Engineer: The target is the co-chaperone DjlA N-terminal domain-containing protein from Cytophagales: MSQKEKSLAHFQNLYLLAMADDKLEIEEKIFLTEITRKLGLSLEDVSPVIDNYKNLDMVIPETNEQRLHQLKDLVRMMVIDAQIHDDEYTICLRFAEKYGFSQGTLEGLIDQVIKEEKMN

The starting nanobody, numbered sequentially along its chain, is: QVQLVESGGGLVQPGGSLRLSCAASGSGLYIKTMGWYRQAPGEQRESVASMERGGDTTYADSVKGRFTISRDNAKNTVALQMNSLKPEDTAVYYCHALIYRRGDYSDYWGQGTQVTVSS

Computed backbone of the complex, before any changes:
């Protein structure tokens, strides 16, 4: 996959998590905007995902490094409102398992992200 | 408000069995750890058994092989099956939960249930 295709897949997976309940909270919108900027994506690049997310599915990153990096971003978004909702946890666990990680790895990333957010 | 409610304590003869149960009530609960502590009169509260959300368990050496912890994440419940009870197991048993709320983990405790092992 090209770097742009990888970046769009990363955005797509985040957007699917954010829209788990068909609502986009302000904190999630801000996070998605920052990730879009970091990935070098334009609004035109992401509009197809935003417009068609109900017909899109998760994209599994090619490498374990990419998978771990993306899973950490999924966790960052899951905890953005200072609580963890059951449906978001379930979706994050599905991502982790599809990426080949254990629930223990996901739990460790959650702890790591919570600790990092307290330091900021 | 988060509440932890224990049940299942009582009086039992040595060698007997009891099952403790605990339910956490409240909305928006992510419970990392659930478990049991106990405190005998004049002693410090000590950990008995705990279970992580992912299933990893920890037991005090004094109860290994006799006690079994189990957890239902969907119902936010934890149970302790206590077999081969000894007089030394006599204590107040407290449900414990480590819960993520408002951006941090906090410890929550039940009111305790008495377990008495006496012949």
């Amino acid at each position: 996959m090209s770097q742009k295709e990888k970046s769009l897949a990363h955005f797509q997976n985040l957007y699917l998590l954010a829209m788990a309940d068909d609502k986009l909270e302000i904190e999630e919108k801000i996070f998605l905007t920052e990730i879009t900027r970091k990935l070098g994506l334009s609004l035109e690049d992401v509009s197809p995902v935003i417009d068609n997310y109900k017909n899109l599915d998760m994209v599994i990153p090619e490498t374990n490094e990419q998978r771990l990096h993306q899973l950490k971003d999924l966790v960052r978004m899951m905890v953005i409102d200072a609580q963890i909702h059951d449906d978001e946890y379930t979706i994050c666990l599905r991502f982790a398992e599809k990426y080949g990680f254990s629930q223990g790895t996901l739990e460790g990333l959650i702890d790591q992200v919570i600790k990092e957010e307290k330091m900021n | 408000q988060v509440q932890l409610v224990e049940s299942g304590g009582g009086l039992v003869q040595p060698g007997g069995s009891l099952r403790l149960s605990c339910a956490a009530s409240g909305s928006g609960l992510y419970i990392k750890t659930m478990g049991w502590y106990r405190q005998a009169p004049g002693e410090q509260r000590e950990s008995v058994a705990s279970m992580e959300r992912g299933g990893d368990t920890t037991y005090a050496d004094s109860v290994k092989g006799r006690f079994t912890i189990s957890r239902d994440n969907a119902k936010n419940t934890v149970a302790l099956q206590m077999n081969s009870l000894k007089p030394e197991d006599t204590a107040v048993y407290y449900c414990h939960a480590l819960i993520y709320r408002r951006g941090d983990y906090s410890d929550y405790w039940g009111q305790g249930t008495q377990v008495t092992v006496s012949s």

Analyst: All structures and outcomes here are computed predictions, judged at the binding interface, rather than measurements.

Engineer: Can the binder's Y30D variant out-bind the starting design?

Analyst: No, it is predicted to fall far short. Y30 rests against target I84 and Y89 and hydrogen-bonds to target E107. With aspartate, no reliable pose emerges. Losing the ring and bringing a negative charge near E107 probably both hurt.

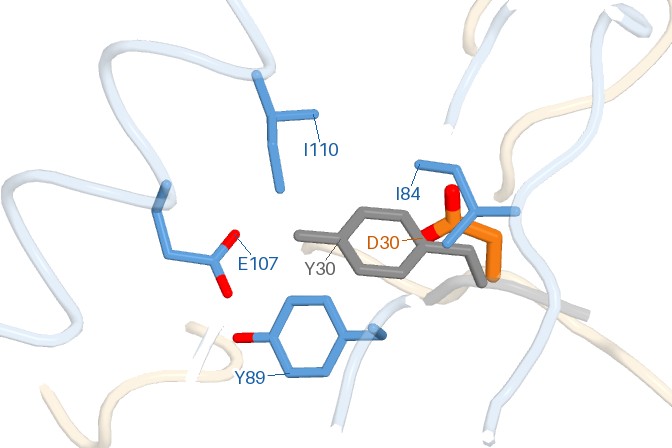
Y30D laid onto the earlier pose, with the old side chain gray, the new one orange, and target I84, Y89, E107 and I110 blue. These views use one predicted model apiece and draw its polar contacts as dashes; a bond that most other predictions lack is treated as absent in the text.

Engineer: In predicted binding, is G54A an improvement or a regression?

Analyst: An improvement, and it becomes the baseline. G54, in CDR2, only grazes target Q103, whereas alanine packs against it. The added methyl group seems to fill a small gap.

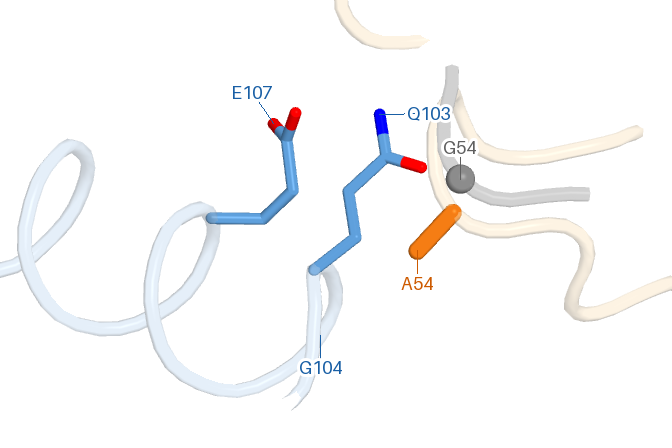
G54A beside target Q103, G104 and E107.

Engineer: After Y100W, how well does this binder bind?

Analyst: The prediction is much less well than before. Y100, in CDR3, lies against target A82, Q83, I84 and I114. Tryptophan keeps these and reaches target V79, and binder Y30 gains packing on target E107, but binder D104 loses its packing on target K118. The larger ring may displace the loop.

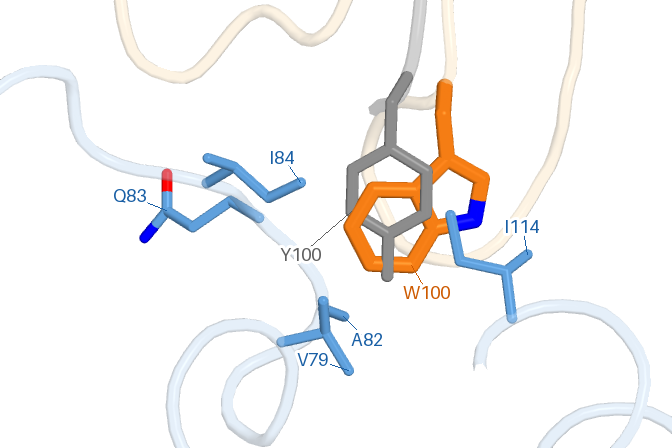
Y100W among target V79, A82, Q83, I84 and I114.

Engineer: Can Y100K out-bind the baseline?

Analyst: No, it falls far short in the prediction, with no dependable pose. The tyrosine's patch is largely nonpolar, so burying a charged lysine there is probably costly.

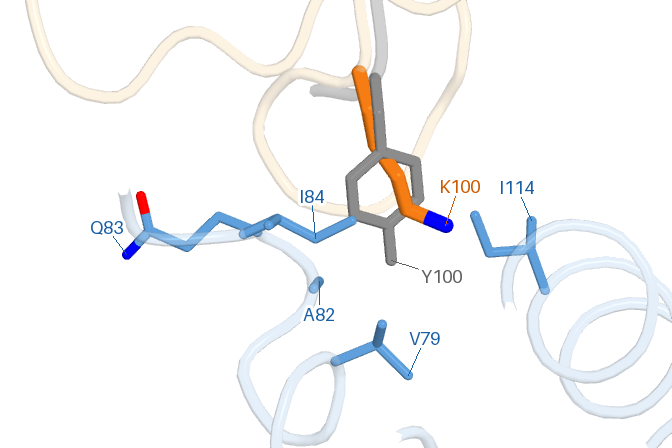
Y100K laid onto the earlier pose, near target A82, Q83, I84 and I114.

Engineer: Is D104W an improvement or a regression?

Analyst: A predicted regression. In CDR3, D104 both packs against target K118 and forms a salt bridge with it. Tryptophan keeps only the packing, which suggests that the charge pairing matters.

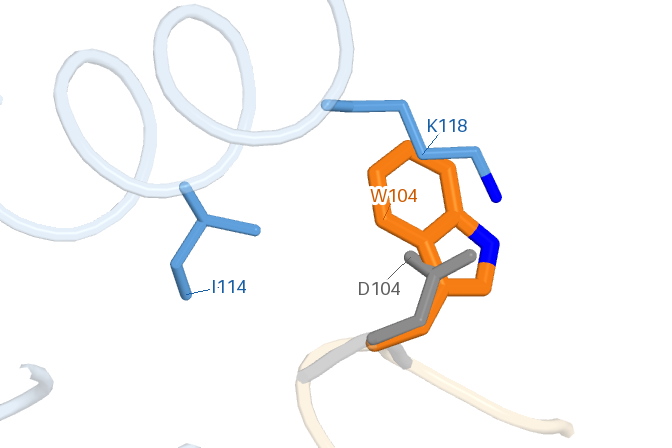
D104W with target I114 and K118.

Engineer: How well does the binder do with G103W and D104W together?

Analyst: It is expected to bind far less well, and its placement is uncertain. In the baseline, binder G103 hydrogen-bonds to target A82, backbone to backbone, while binder D104 pairs with target K118. D104W alone costs less, so replacing the flexible glycine with a bulky ring probably adds harm.

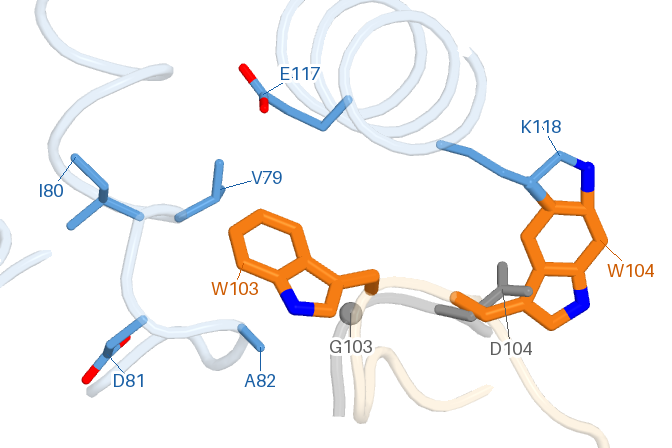
G103W and D104W near target D81, A82, E117 and K118.

Engineer: Can R102P out-bind the baseline?

Analyst: No, its predicted binding is far weaker, and no convincing pose appears. Binder R102 also makes a backbone hydrogen bond with target A82. Proline lacks an amide hydrogen and restricts the backbone, and either feature could disrupt that pairing.

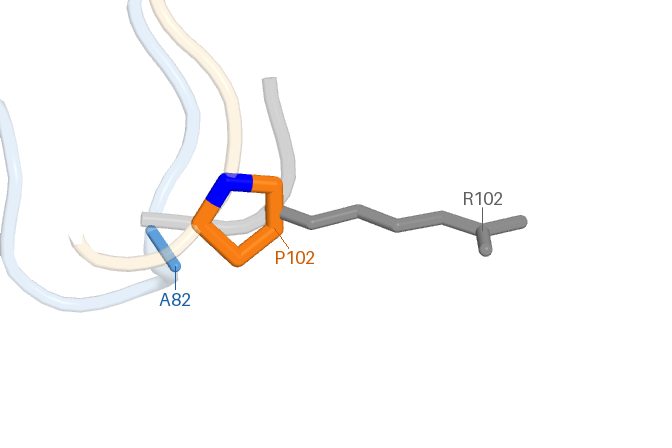
R102P beside target A82.

Engineer: Is Y100G with D104M an improvement or a regression?

Analyst: A large predicted regression, without a trustworthy pose. The pair removes both the ring lying against target I84 and I114 and the charge facing target K118. This step cannot separate the two costs.

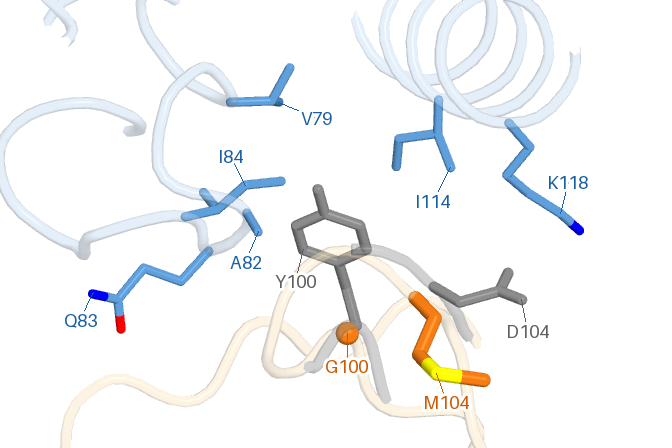
Y100G and D104M laid onto the earlier pose, with target A82, I84, I114 and K118.

Engineer: After R53Y and Y105F, how well does it bind?

Analyst: Less well, according to the prediction. In the baseline, CDR2's R53 packs against target Y89 and E107 and forms a salt bridge with the latter; tyrosine keeps only Y89. In CDR3, F105 still touches target I114 but lacks the hydroxyl that bonds to target D111.

Binder G28 gains a backbone hydrogen bond with target D86, and binder Y100 reaches target V79. The lost polar contacts apparently outweigh these gains, though neither substitution can be blamed alone.

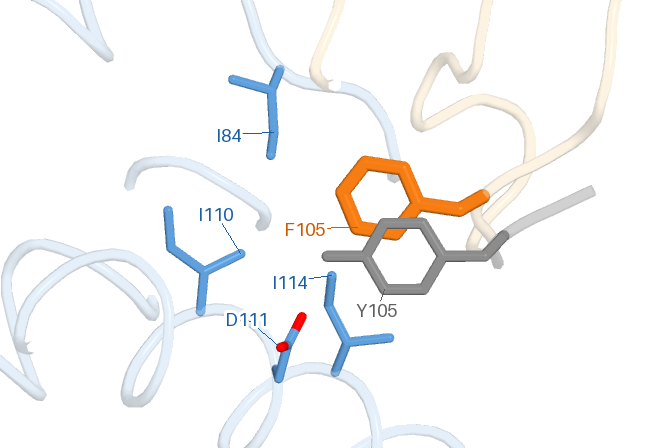
Y105F with target I84, I110, D111 and I114.

Engineer: Can K32Y out-bind the baseline?

Analyst: No, it is predicted to fall far short and cannot be placed reliably. K32, in CDR1, forms a salt bridge with target D111. A neutral, bulky tyrosine cannot supply that charge and may also crowd the site.

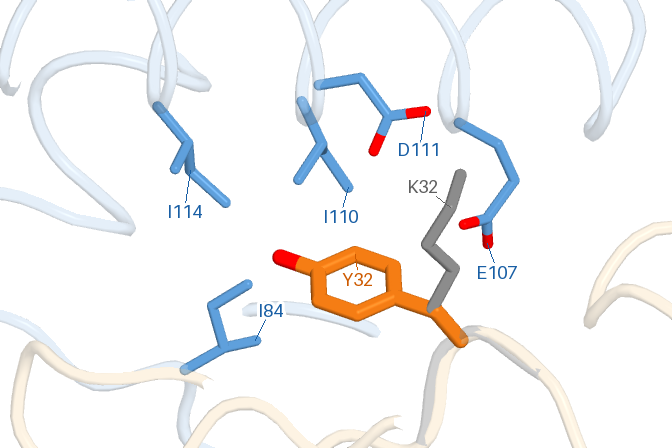
K32Y laid onto the earlier pose, near target E107, I110, D111 and I114.

Engineer: Is G103E an improvement or a regression?

Analyst: A large regression in modelled binding. Glutamate touches target A82, but binder positions 102 and 103 both lose their backbone hydrogen bonds to it. Glycine may permit a loop shape that larger residues resist, which also fits the step containing G103W.

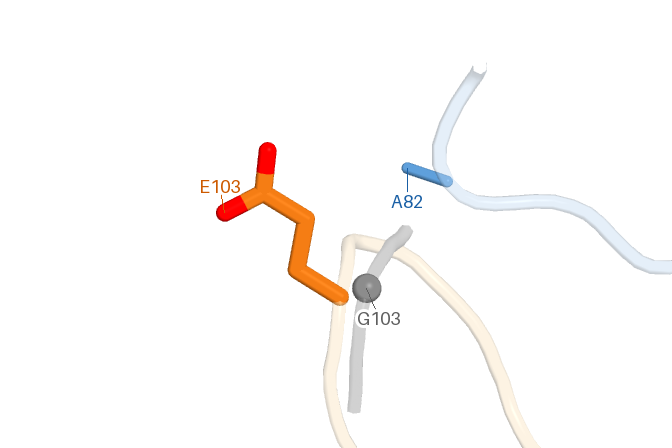
G103E beside target A82.

Engineer: After A54L, how well does it bind?

Analyst: Probably about as well as before, by the prediction, so alanine stays. Leucine keeps the contact with target Q103, and both it and binder Y30 gain packing on target E107. The contacts don't explain why this brings no benefit.

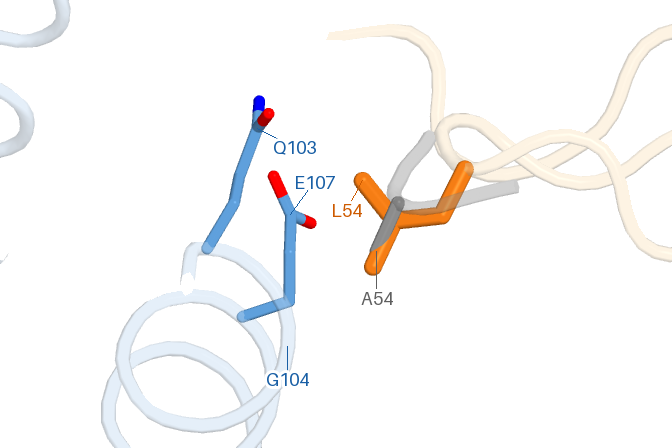
A54L with target Q103, G104 and E107.

Engineer: Can Y100M out-bind the baseline?

Analyst: No, its computed binding is far weaker. Methionine touches target A82, Q83, I84 and I114 just as tyrosine does, so the contacts leave the drop unexplained. Perhaps a flexible chain fills the space less snugly.

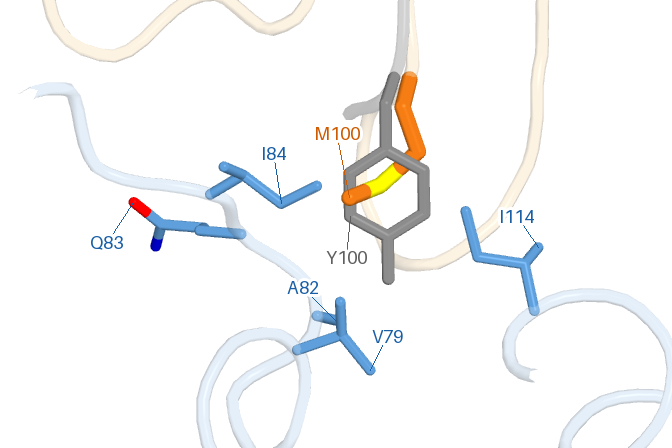
Y100M among target V79, A82, Q83, I84 and I114.

Engineer: Is G28V with Y105I an improvement or a regression?

Analyst: A large predicted regression, with no settled pose. In the baseline, CDR1's G28 only brushes target I84, while binder Y105 bonds to target D111 and leans on target I114. Isoleucine gives up both ring and hydroxyl, and valine might strain CDR1, but their shares are unknown.

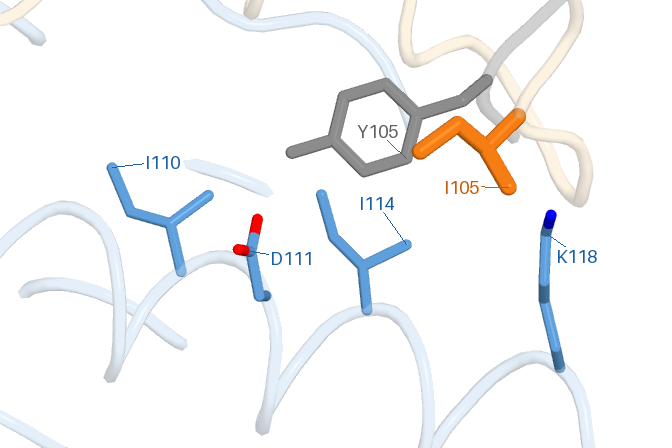
Y105I with target I110, D111, I114 and K118.

Engineer: After G28N, how well does it bind?

Analyst: It is expected to bind better, and G28N joins G54A in the baseline. Where glycine hardly reaches the target, asparagine packs against target H85 and hydrogen-bonds with target D86, including its backbone. Binder Y30 also gains packing on target E107. A small amide, able to donate and accept hydrogen bonds, seems well suited to this polar stretch.

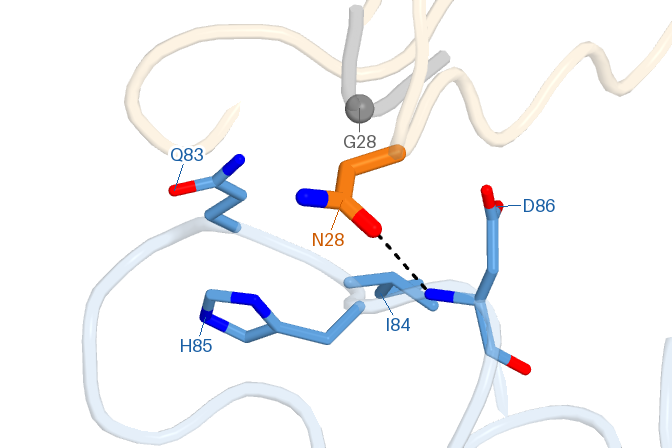
G28N beside target Q83, I84, H85 and D86.

Engineer: Can L29I with Y100V out-bind that baseline?

Analyst: Yes, the prediction says it can, and both substitutions carry forward. In CDR1, L29 skims target D86, and I29 only skims target I84 and D86. V100 keeps target Q83, I84 and I114 but lets go of A82. Binder N28 rearranges its bonding with target D86 to include a backbone-to-backbone bond, and adds hydrogen bonds to target D87. Meanwhile, binder Y30 loses its packing on target I110, and binder R53 loses its salt bridge with target E107.

Compact, branched valine may suit the nonpolar patch, or isoleucine may reposition CDR1. Neither is tried alone, so the credit belongs to the pair.

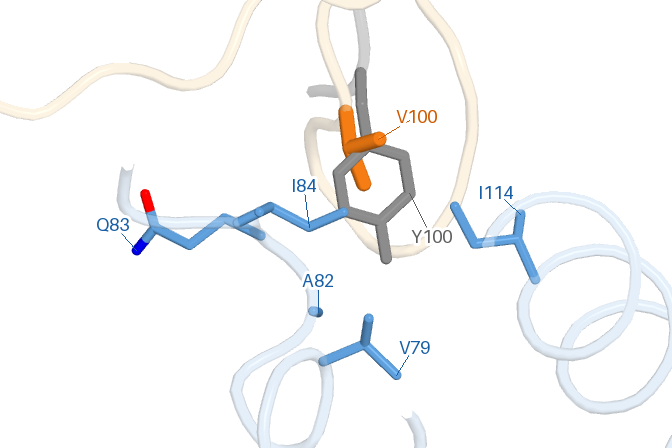
Y100V among target V79, A82, Q83, I84 and I114.

Engineer: Is R53K an improvement or a regression?

Analyst: A predicted regression, so arginine stays. R53 now forms a salt bridge with target D86 and lies against target Y89, and lysine does both too. The differences arise elsewhere: binder K32 gains a salt bridge with target E107, but binder V100 loses target Q83, and binder G103 loses its backbone bond to target A82. The shorter side chain may shift how the whole nanobody sits.

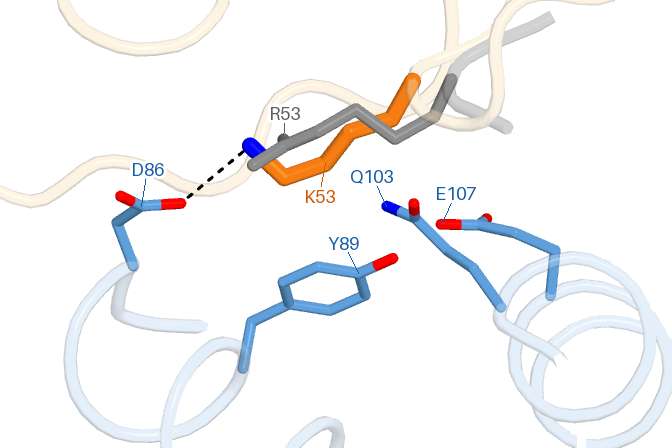
R53K with target D86, Y89, Q103 and E107.

Engineer: Which design is best overall?

Analyst: The one carrying G28N, L29I, G54A and Y100V. It is predicted to bind far better than the start, with a confidently modelled interface. Its sequence is: QVQLVESGGGLVQPGGSLRLSCAASGSNIYIKTMGWYRQAPGEQRESVASMERAGDTTYADSVKGRFTISRDNAKNTVALQMNSLKPEDTAVYYCHALIVRRGDYSDYWGQGTQVTVSS

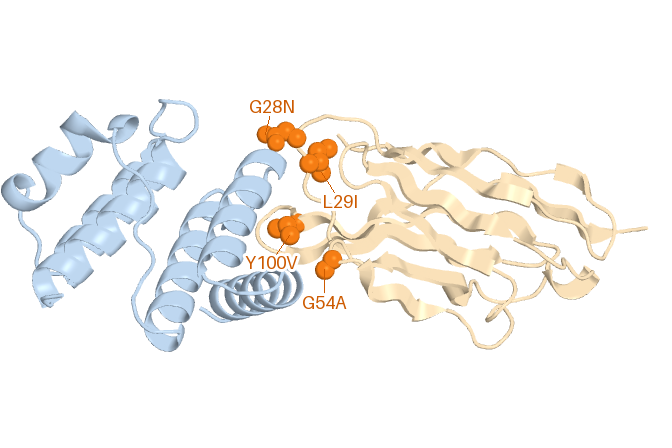
The whole final complex, with the target pale blue, the binder pale orange and the side chains that differ from the start as orange spheres.

Engineer: What does this target want from a binder?

Analyst: The predictions favor nonpolar packing on target I84, Y89 and I114, supported by matched charges and hydrogen bonds. Binder Y30 and Y105 each offer a ring for packing and a hydroxyl for an acid, target E107 and D111 respectively. At binder position 100, tyrosine is workable, and valine together with I29 does better.

They also favor positive K32 and R53 on the binder, facing target D111 and D86, and negative D104 facing target K118. At the edges, modest additions help: asparagine at binder position 28 for target H85 through D87, and alanine at 54 for target Q103, where leucine adds no clear benefit. Binder positions 102 and 103 appear to need a backbone free to pair with target A82, with glycine kept at 103.

On the binder, the predictions argue against proline at 102, aspartate at 30, and tryptophan, lysine or methionine at 100. They also disfavor trading salt-bridging residues for aromatic ones, and even the conservative R53K. Keeping or adding contacts at the substituted position does not by itself ensure better predicted binding.